# Fitting a minibinder to an XRE family transcriptional regulator

Our target was a bacterial XRE family transcriptional regulator.

Target sequence: MDFREYLKRKCREQNISLHRLAVRCDLNQIYFYQAVNKNKENPPPWVLRRAAPHLGVTYVELMIAAGHLTEDDLRDYTSHVPTPPASKEPERTREKVSV

Starting minibinder: SEDEEVTEEDLQNIKDVHEDNKQVLADVKAEGPKVSADEREFARLLFEMFGGWEKASMAKLRVLKRAYRELVKVGSREEGLEVAKKHHREYMAL

This is the structural model for those sequences.
């Protein structure tokens, strides 16, 4: 299913518009409209993390729907010691582990 | 330079901002006091800048192009509002 159509369906089920979703996610509406409607790439994970609770779905469900995760990724993840995904769009660096 | 040329794609993006913001302004009006001050201000700034795009001078259109380019790169409402305030000052100074 096309992610844009999936997202619109979830918004309809929750009785909210895209701009109201953006407000609920504390997102700039122009950024969000562009990310959903105009970019070839689907919205990035940090946007989906904010949107999922307002759409009545899990973050993982939304990530799979957007093509950021696959079922193979989930199998690999669950068969290994999990590492949390990036929680926000970092400037560039990964967090440093201190001793 | 690339920053000085306003392409047809740029004009379409500018128009799309204005058309989307018309819906936002209608929602702001309908919801009244439930809308936060920041949400109302953002919609107003966008209307004051992008609402006049059809009659804007080239200098104003270049400000709108830069505003759009920056706005699509900043995800948070707070950063978006600050970007809008910056470009609104530039726009109104022309």
């Amino acid at each position: 299913m096309d992610f844009r159509e999936y997202l619109k369906r979830k918004c309809r089920e929750q009785n909210i518009s895209l701009h109201r979703l953006a407000v609920r996610c504390d997102l700039n509406q122009i950024y969000f409209y562009q990310a959903v409607n105009k970019n070839k790439e689907n919205p990035p994970p940090w946007v989906l993390r904010r949107a999922a609770p307002h759409l009545g779905v899990t973050y993982v469900e939304l990530m799979i729907a957007a093509g950021h995760l696959t079922e193979d990724d989930l199998r690999d993840y669950t068969s290994h010691v999990p590492t949390p995904p990036a929680s926000k769009e970092p400037e560039r660096t990964r967090e440093k582990v201190s001793v | 330079s690339e920053d000085e040329e306003v392409t047809e794609e740029d004009l379409q993006n500018i128009k799309d901002v204005h058309e989307d913001n018309k819906q936002v302004l209608a929602d702001v009006k309908a919801e009244g006091p439930k809308v936060s001050a920041d949400e109302r201000e953002f919609a107003r700034l966008l209307f004051e800048m992008f609402g006049g795009w059809e009659k804007a001078s080239m200098a104003k259109l270049r400000v709108l192009k830069r505003a759009y380019r920056e706005l699509v790169k900043v995800g948070s409402r707070e950063e978006g509002l600050e970007v809008a305030k910056k470009h609104h000052r530039e726009y109104m100074a022309l």

Every structure and every effect on binding described here came from computation, with no experiment behind it.

## The first and third helices

Let's begin with V24N/D27E, both in the binder's first helix. V24 lay against the target's H19 and Q29, and D27 hydrogen-bonded to H19. The variant showed better predicted binding and became the reference, the design that later steps built on and had to beat. N24 kept both neighbors and added a hydrogen bond to Q29, while E27 bonded to target S17 and binder D20 took up H19. The richer polar network probably helped, though we can't divide the credit.

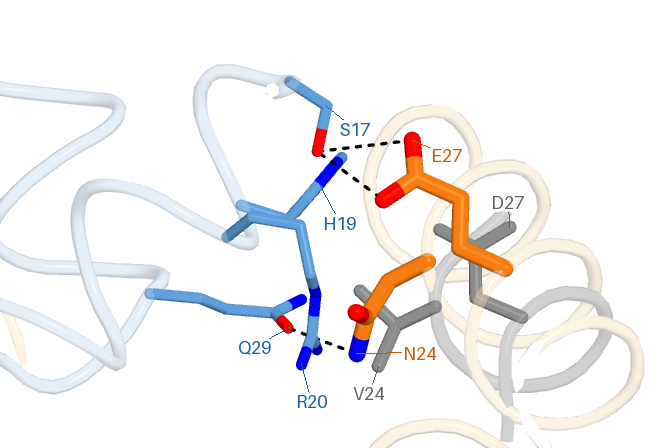
V24N/D27E, with old side chains gray, new ones orange, and target S17, H19, R20 and Q29 blue. In every panel, a dashed line is a polar contact in that particular model; the text follows the consensus of the predictions, so the two can differ.

Next came N13E/L71W. N13, in the first helix, hydrogen-bonded to target K38. L71, in the third, rested on target I30 and bonded to N28 through its backbone. Predicted affinity declined steeply from the reference. E13 found no steady partner, despite a charge that should suit lysine, while W71 kept both of leucine's contacts. The lost bond or the ring's bulk may have been responsible.

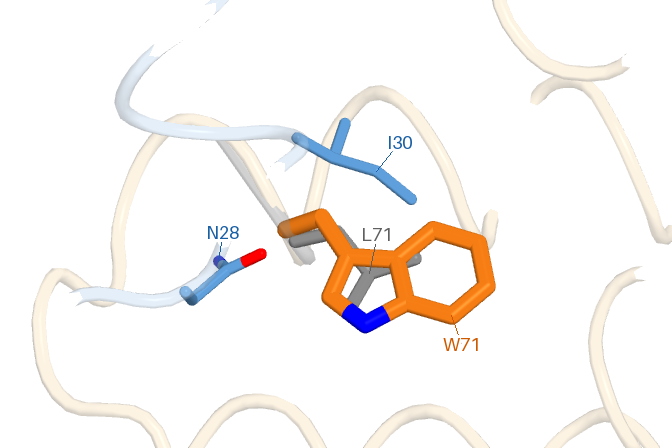
L71W beside target N28 and I30.

Y68Q/G80S involved the third and fourth helices. Y68 leaned on target I30 and hydrogen-bonded to Q34, and G80 only grazed target N28. With these substitutions, the complex was predicted to form far less readily. S80 settled against N28, but Q68 left I30 and scarcely reached Q34, and binder R77 lost its backbone bond to target D26. Glutamine was perhaps too short to stand in for tyrosine.

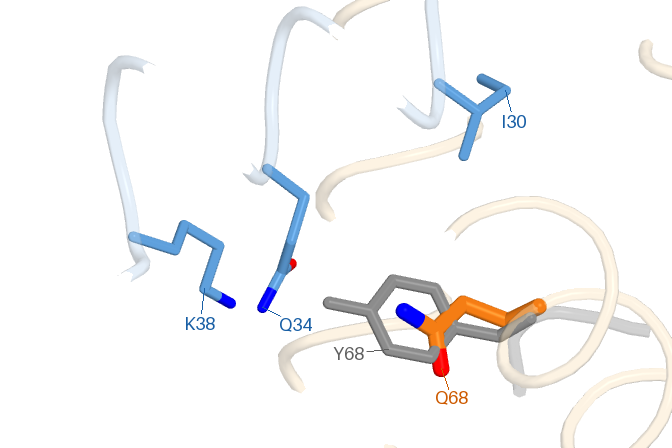
Y68Q with target I30, Q34 and K38.

Now consider Q12M/L71R. Q12, in the first helix, brushed target K38, and L71 sat on target I30 with its backbone bonded to N28. When these went into the binder, predicted affinity fell sharply. The variant could not be placed reliably on the target, so we have no new contacts to read. A charge beside the hydrophobic I30 is one plausible cause.

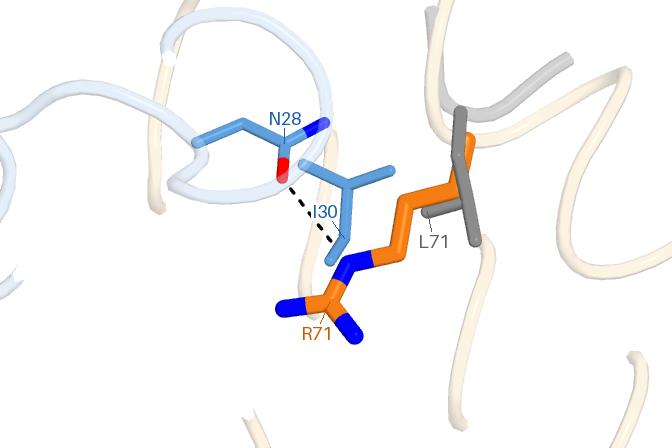
L71R near target N28 and I30.

The next step was E27D/E39S. E27 hydrogen-bonded to target S17, while E39, in the second helix, formed a salt bridge with target R20 and touched V23. As modeled, the pair appeared to impair binding. D27 held S17 and made its own bridge to R20, and binder E31 gained one with target R24, but S39 had no lasting contact. The new bridges apparently did not make up for what the longer glutamates had supplied.

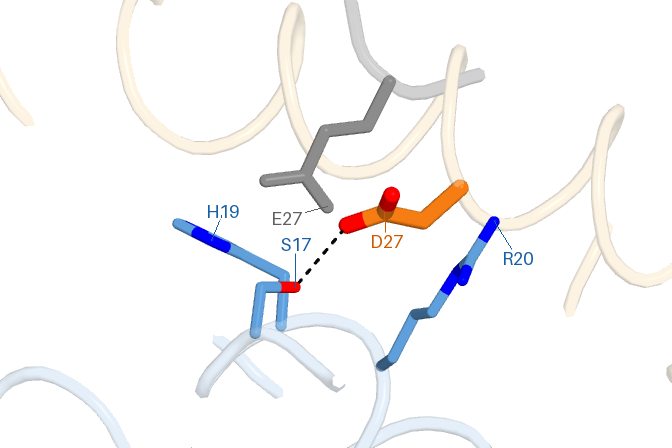
E27D with target S17, H19 and R20.

## The middle of the first helix and the loop region

D20Y/G75T changed two separate places. D20, in the first helix, hydrogen-bonded to target H19 and lay against H19 and Y33. G75, in the loop after the third helix, shared a backbone hydrogen bond with target N28. Benchmarked against the reference, this variant ranked higher for predicted binding and replaced it. Y20 spread across target L18, H19, Q29, I30 and Y33, while T75 kept the backbone bond and reached target Y31 and W46. Covering more nonpolar surface probably outweighed losses elsewhere, including binder R77's backbone bond to target D26.

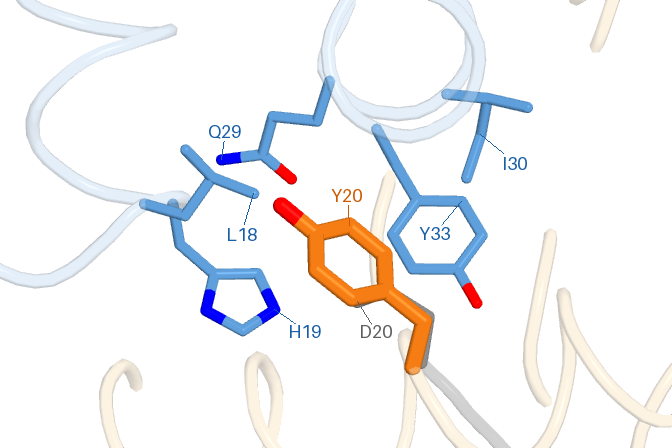
D20Y among target L18, H19, Q29, I30 and Y33.

V72T/R77K flanked that loop. V72 touched target Q34, and R77 lay along target V23, D26 and L27. The variant showed essentially unchanged predicted binding and was not kept. Both new residues had the same partners as before, as you might expect when threonine preserves valine's shape and lysine preserves arginine's charge.

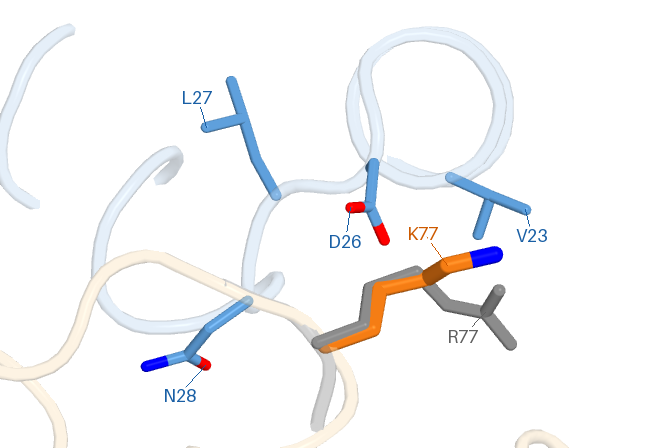
R77K beside target V23, D26, L27 and N28.

What about E39Q/R77F? E39 made a salt bridge with target R20, and R77 contacted target V23, D26 and L27. Predicted affinity made no real departure from the reference, which stayed. Q39 traded the bridge for contact with V23, and F77 traded its packing for a backbone bond to D26. Gains and losses may have canceled.

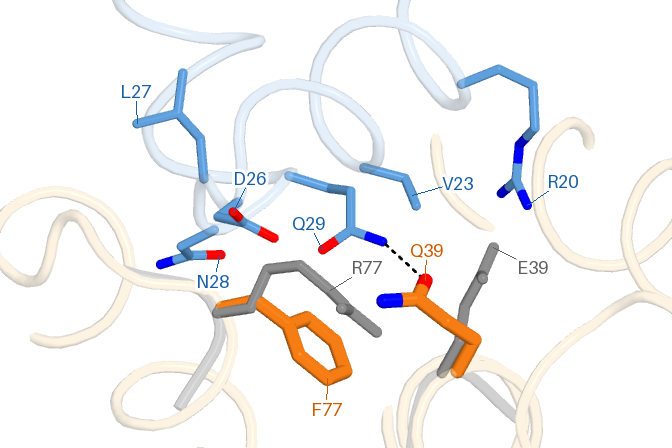
E39Q/R77F with target R20, V23 and D26 through Q29.

Then came Y20K/S76F. Y20 covered target L18, H19, Q29, I30 and Y33, whereas S76, in the loop, only skimmed target D26, L27 and N28. After these substitutions, the complex was expected to form much less readily. No dependable bound arrangement emerged. A flexible, charged lysine may be a poor replacement for a broad ring, although a bulky F76 could also have disturbed the loop.

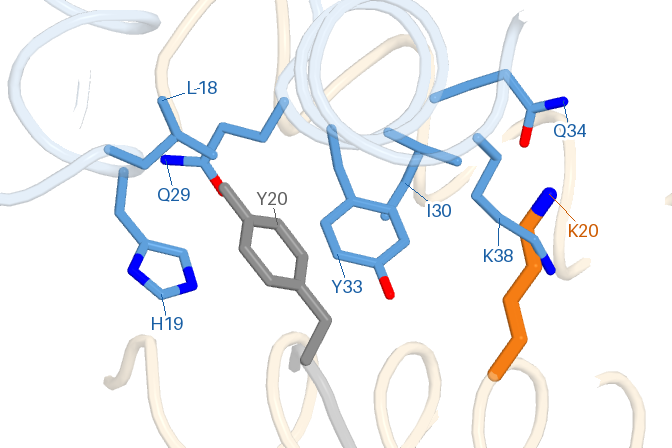
Y20K, with the variant laid onto the earlier design's pose, among target L18, H19, Q29, I30 and Y33.

In F42D/T75N, the second helix's F42 had rested on target I30, and T75 had touched target Y31 and W46 while bonding to N28's backbone. When this pair went in, predicted affinity fell. N75 kept threonine's contacts, but D42 made no stable ones. Binder L46 also left I30, and binder N24 lost its bond to target Q29. The likeliest cost was the loss of hydrophobic cover over I30.

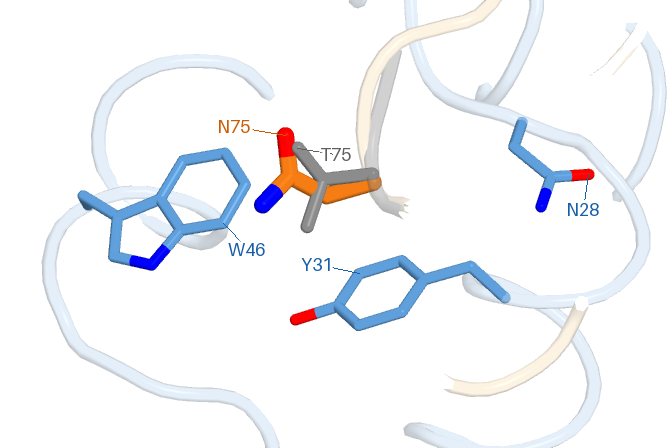
T75N with target N28, Y31 and W46.

V72Y/V74Y introduced two rings. V72 touched target Q34, and V74, in the loop, bonded through its backbone to target N28. In the model, binding appeared unaffected, so the reference stood. Y72 added contact with target I30, and Y74 kept the backbone bond. Binder Y20 meanwhile shifted from target H19 and Q29 toward Q34, so contact may have been redistributed with little net gain.

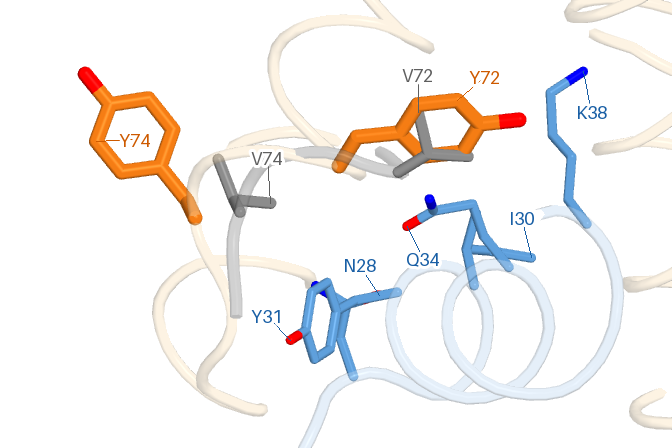
V72Y/V74Y near target N28, I30, Y31, Q34 and K38.

## Along the first helix and around the start of the fourth

N13V/D16P replaced two first-helix partners of target K38: N13 hydrogen-bonded to it, and D16 formed a salt bridge. Set against the reference, the variant ranked about equally for predicted binding and was not carried forward. V13 had no consistent contact, and P16 just grazed target Y33. The links to K38 may have been worth little, as exposed polar pairs often are, or new packing elsewhere may have compensated.

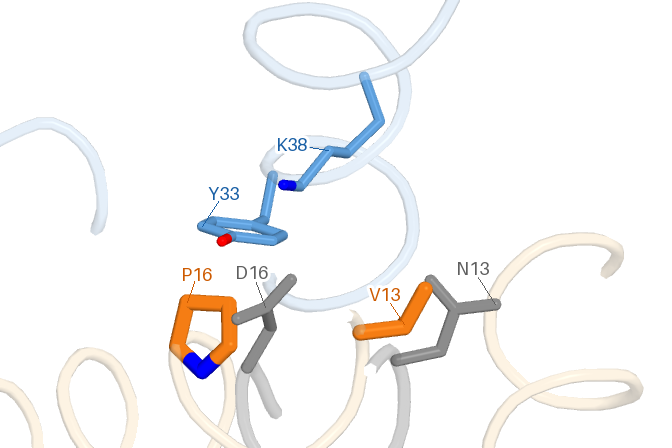
N13V/D16P with target Y33 and K38.

Take E27L/V74L next. E27 hydrogen-bonded to target S17, touched H19 and made a salt bridge with R20, while V74's backbone bonded to target N28. This variant showed poorer predicted binding. L74 preserved its bond, but L27 retained only the contact with H19. That suggests the missing carboxylate was the cost, since leucine's side chain can neither accept a hydrogen bond nor pair with arginine.

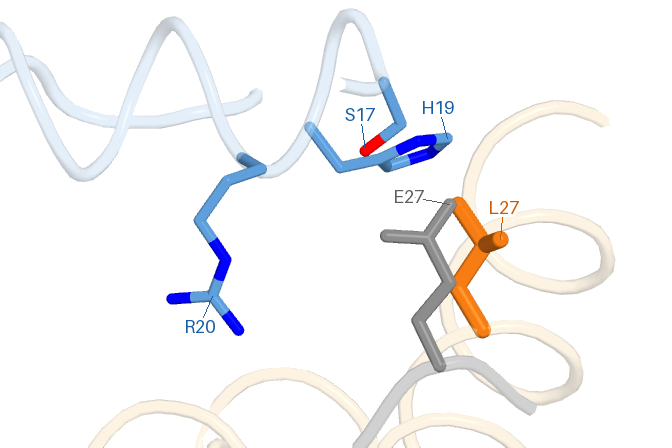
E27L beside target S17, H19 and R20.

In N24L/R77Q, N24 had touched target H19 and hydrogen-bonded to Q29, and R77 had lain on target V23, D26 and L27. Computed affinity stayed level with the reference, which was retained. L24 nestled against H19 and Q29 without the bond. Q77 kept arginine's neighbors and added hydrogen bonds to D26, L27 and Q29. Such bonds may bring little because polar groups must give up water to make them.

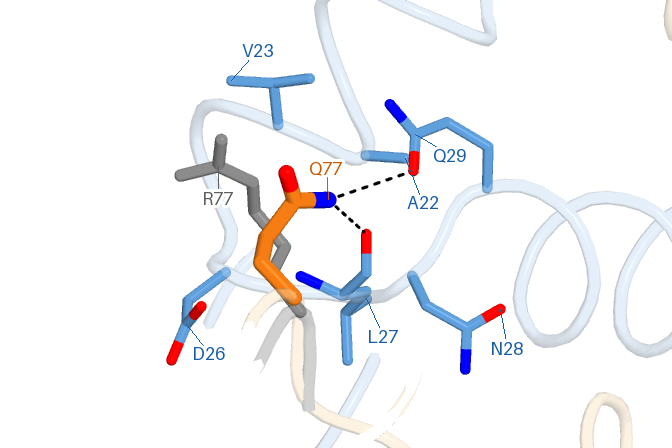
R77Q with target A22, V23 and D26 through Q29.

D16Q/N24Q followed. D16 formed the salt bridge with target K38, and N24 met target H19 and bonded to Q29. With both glutamines in place, the complex was predicted to form about as readily, and the reference remained. Q16 hydrogen-bonded to K38, while Q24 held Q29 and added a backbone bond to H19. Similar polar contacts seemed to do a similar job.

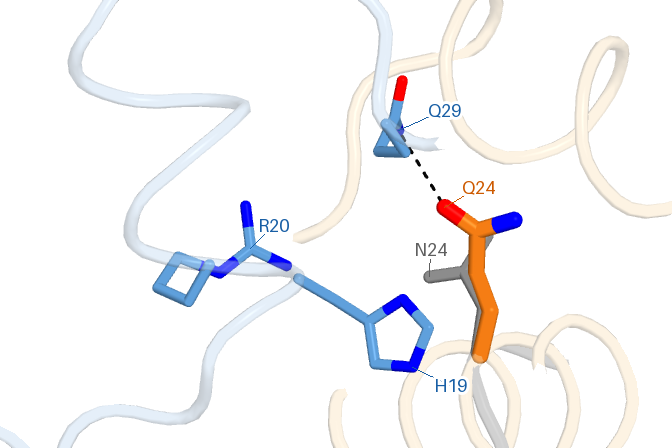
N24Q near target H19, R20 and Q29.

Then we have E27D/V72K. E27 engaged target S17, H19 and R20, and V72 rested on target Q34. When these were put into the binder, expected affinity dropped. K72 still touched Q34. D27 hydrogen-bonded to S17 and H19 and touched R20, but without the salt bridge. A shorter acid may fit less well here, though D27 had managed that bridge earlier and the lysine could share the blame.

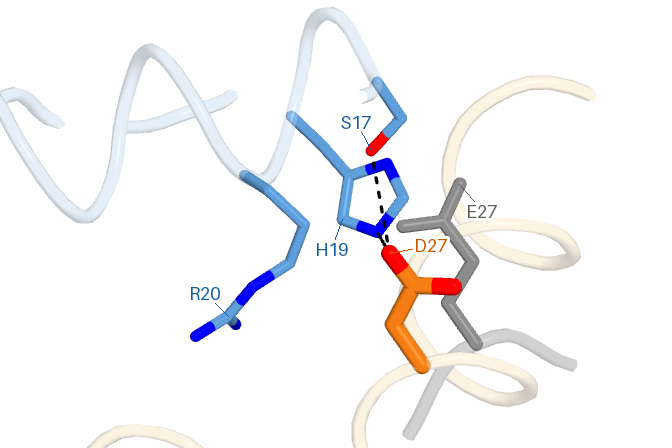
E27D among target S17, H19 and R20.

N24V/R77P restored the starting valine and put proline at the beginning of the fourth helix. N24 had touched target H19 and bonded to Q29, and R77 had contacted target V23, D26 and L27. As modeled, the pair appeared to enhance binding, and it became the reference. V24 kept only H19, and P77 kept D26 and L27. Binder Y20 gained a hydrogen bond to H19's backbone and binder E39 also bonded to H19, though binder E78 came near the like-charged D26. The contacts don't clearly explain the gain, but proline may have steadied the turn from loop into helix.

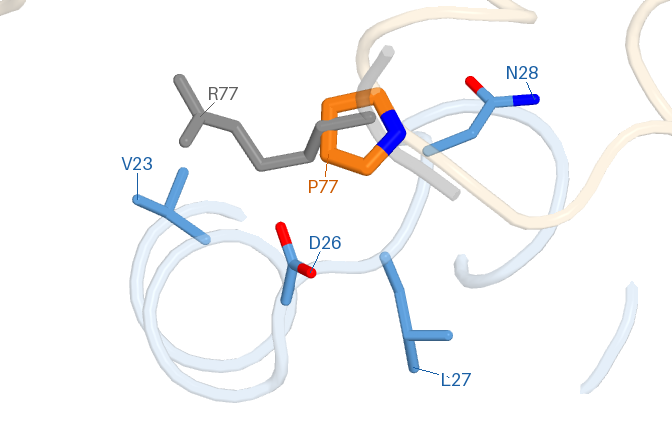
R77P beside target V23, D26, L27 and N28.

E27L/E39I made two acidic positions hydrophobic. E27 hydrogen-bonded to target S17 and H19, while E39 bonded to H19 and formed a salt bridge with target R20. Compared with the reference, the variant ranked far lower for predicted binding. L27 lay against target R20 and V23, and I39 against V23. Nonpolar contact apparently could not replace the acids at this polar, positively charged patch.

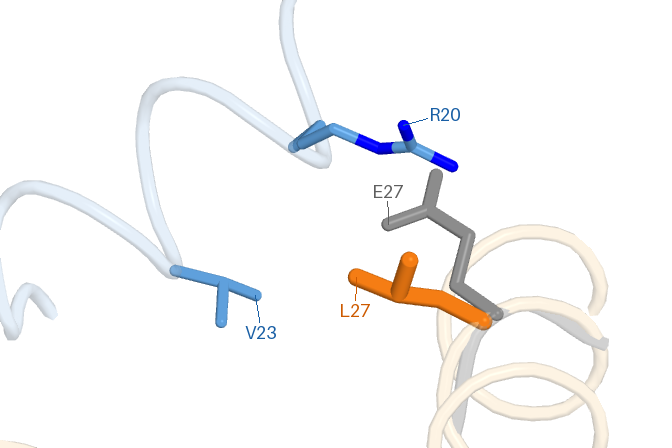
E27L, with the old binder laid onto the new pose, near target R20 and V23.

In E27K/L71V, E27 had bonded to target S17 and H19, and L71 had sat on target I30 with its backbone bonded to N28. The variant showed much poorer predicted binding, and its position on the target was too uncertain to assign contacts. K27 may have been repelled by target R20, and the shorter V71 may have covered I30 less well.

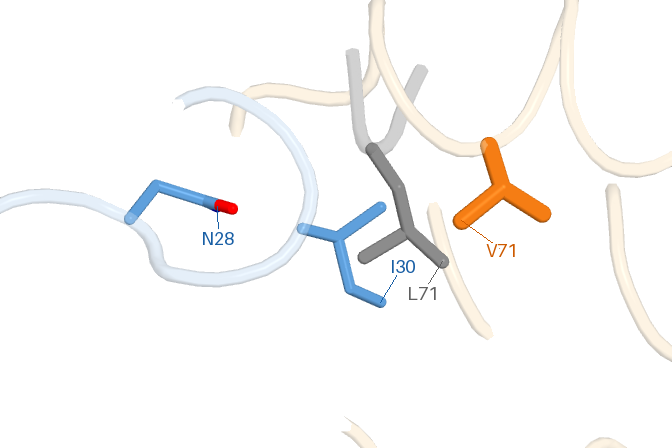
L71V with target N28 and I30.

## The interface as a whole

The best design overall was the reference produced by N24V/R77P, and its predicted binding was far better than the start's. With position 24 back at valine, its net substitutions were D20Y/D27E/G75T/R77P.

Final minibinder: SEDEEVTEEDLQNIKDVHEYNKQVLAEVKAEGPKVSADEREFARLLFEMFGGWEKASMAKLRVLKRAYRELVKVTSPEEGLEVAKKHHREYMAL

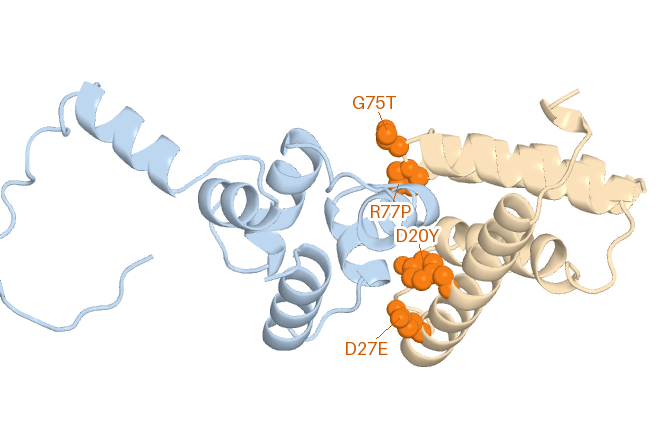
The final complex, with the target pale blue, the binder pale orange, and side chains that differ from the start as orange spheres.

So what does this target want from a binder? Substitutions always came in pairs, so any lesson about one position is an inference. The predictions favor glutamates at binder positions 27 and 39, facing target S17, H19 and R20, and an aromatic ring at binder position 20, over target L18 and Y33. They favor hydrophobic cover for target I30 from binder V17, F42, L46 and L71, with binder Y68 reaching target Q34. Around the loop, they favor backbone hydrogen bonds to target N28, threonine at binder position 75 against target Y31 and W46, and proline at binder position 77, although several other residues were tolerated there.

Binder positions 16, 24, 72 and 74 appeared to leave some room for variety. The changes to avoid, on these predictions, are replacing E27, stripping both acids from positions 27 and 39, shortening Y68, exchanging L71 for something bulkier, smaller or charged, and putting a charge where Y20 or F42 meets the target's nonpolar surface.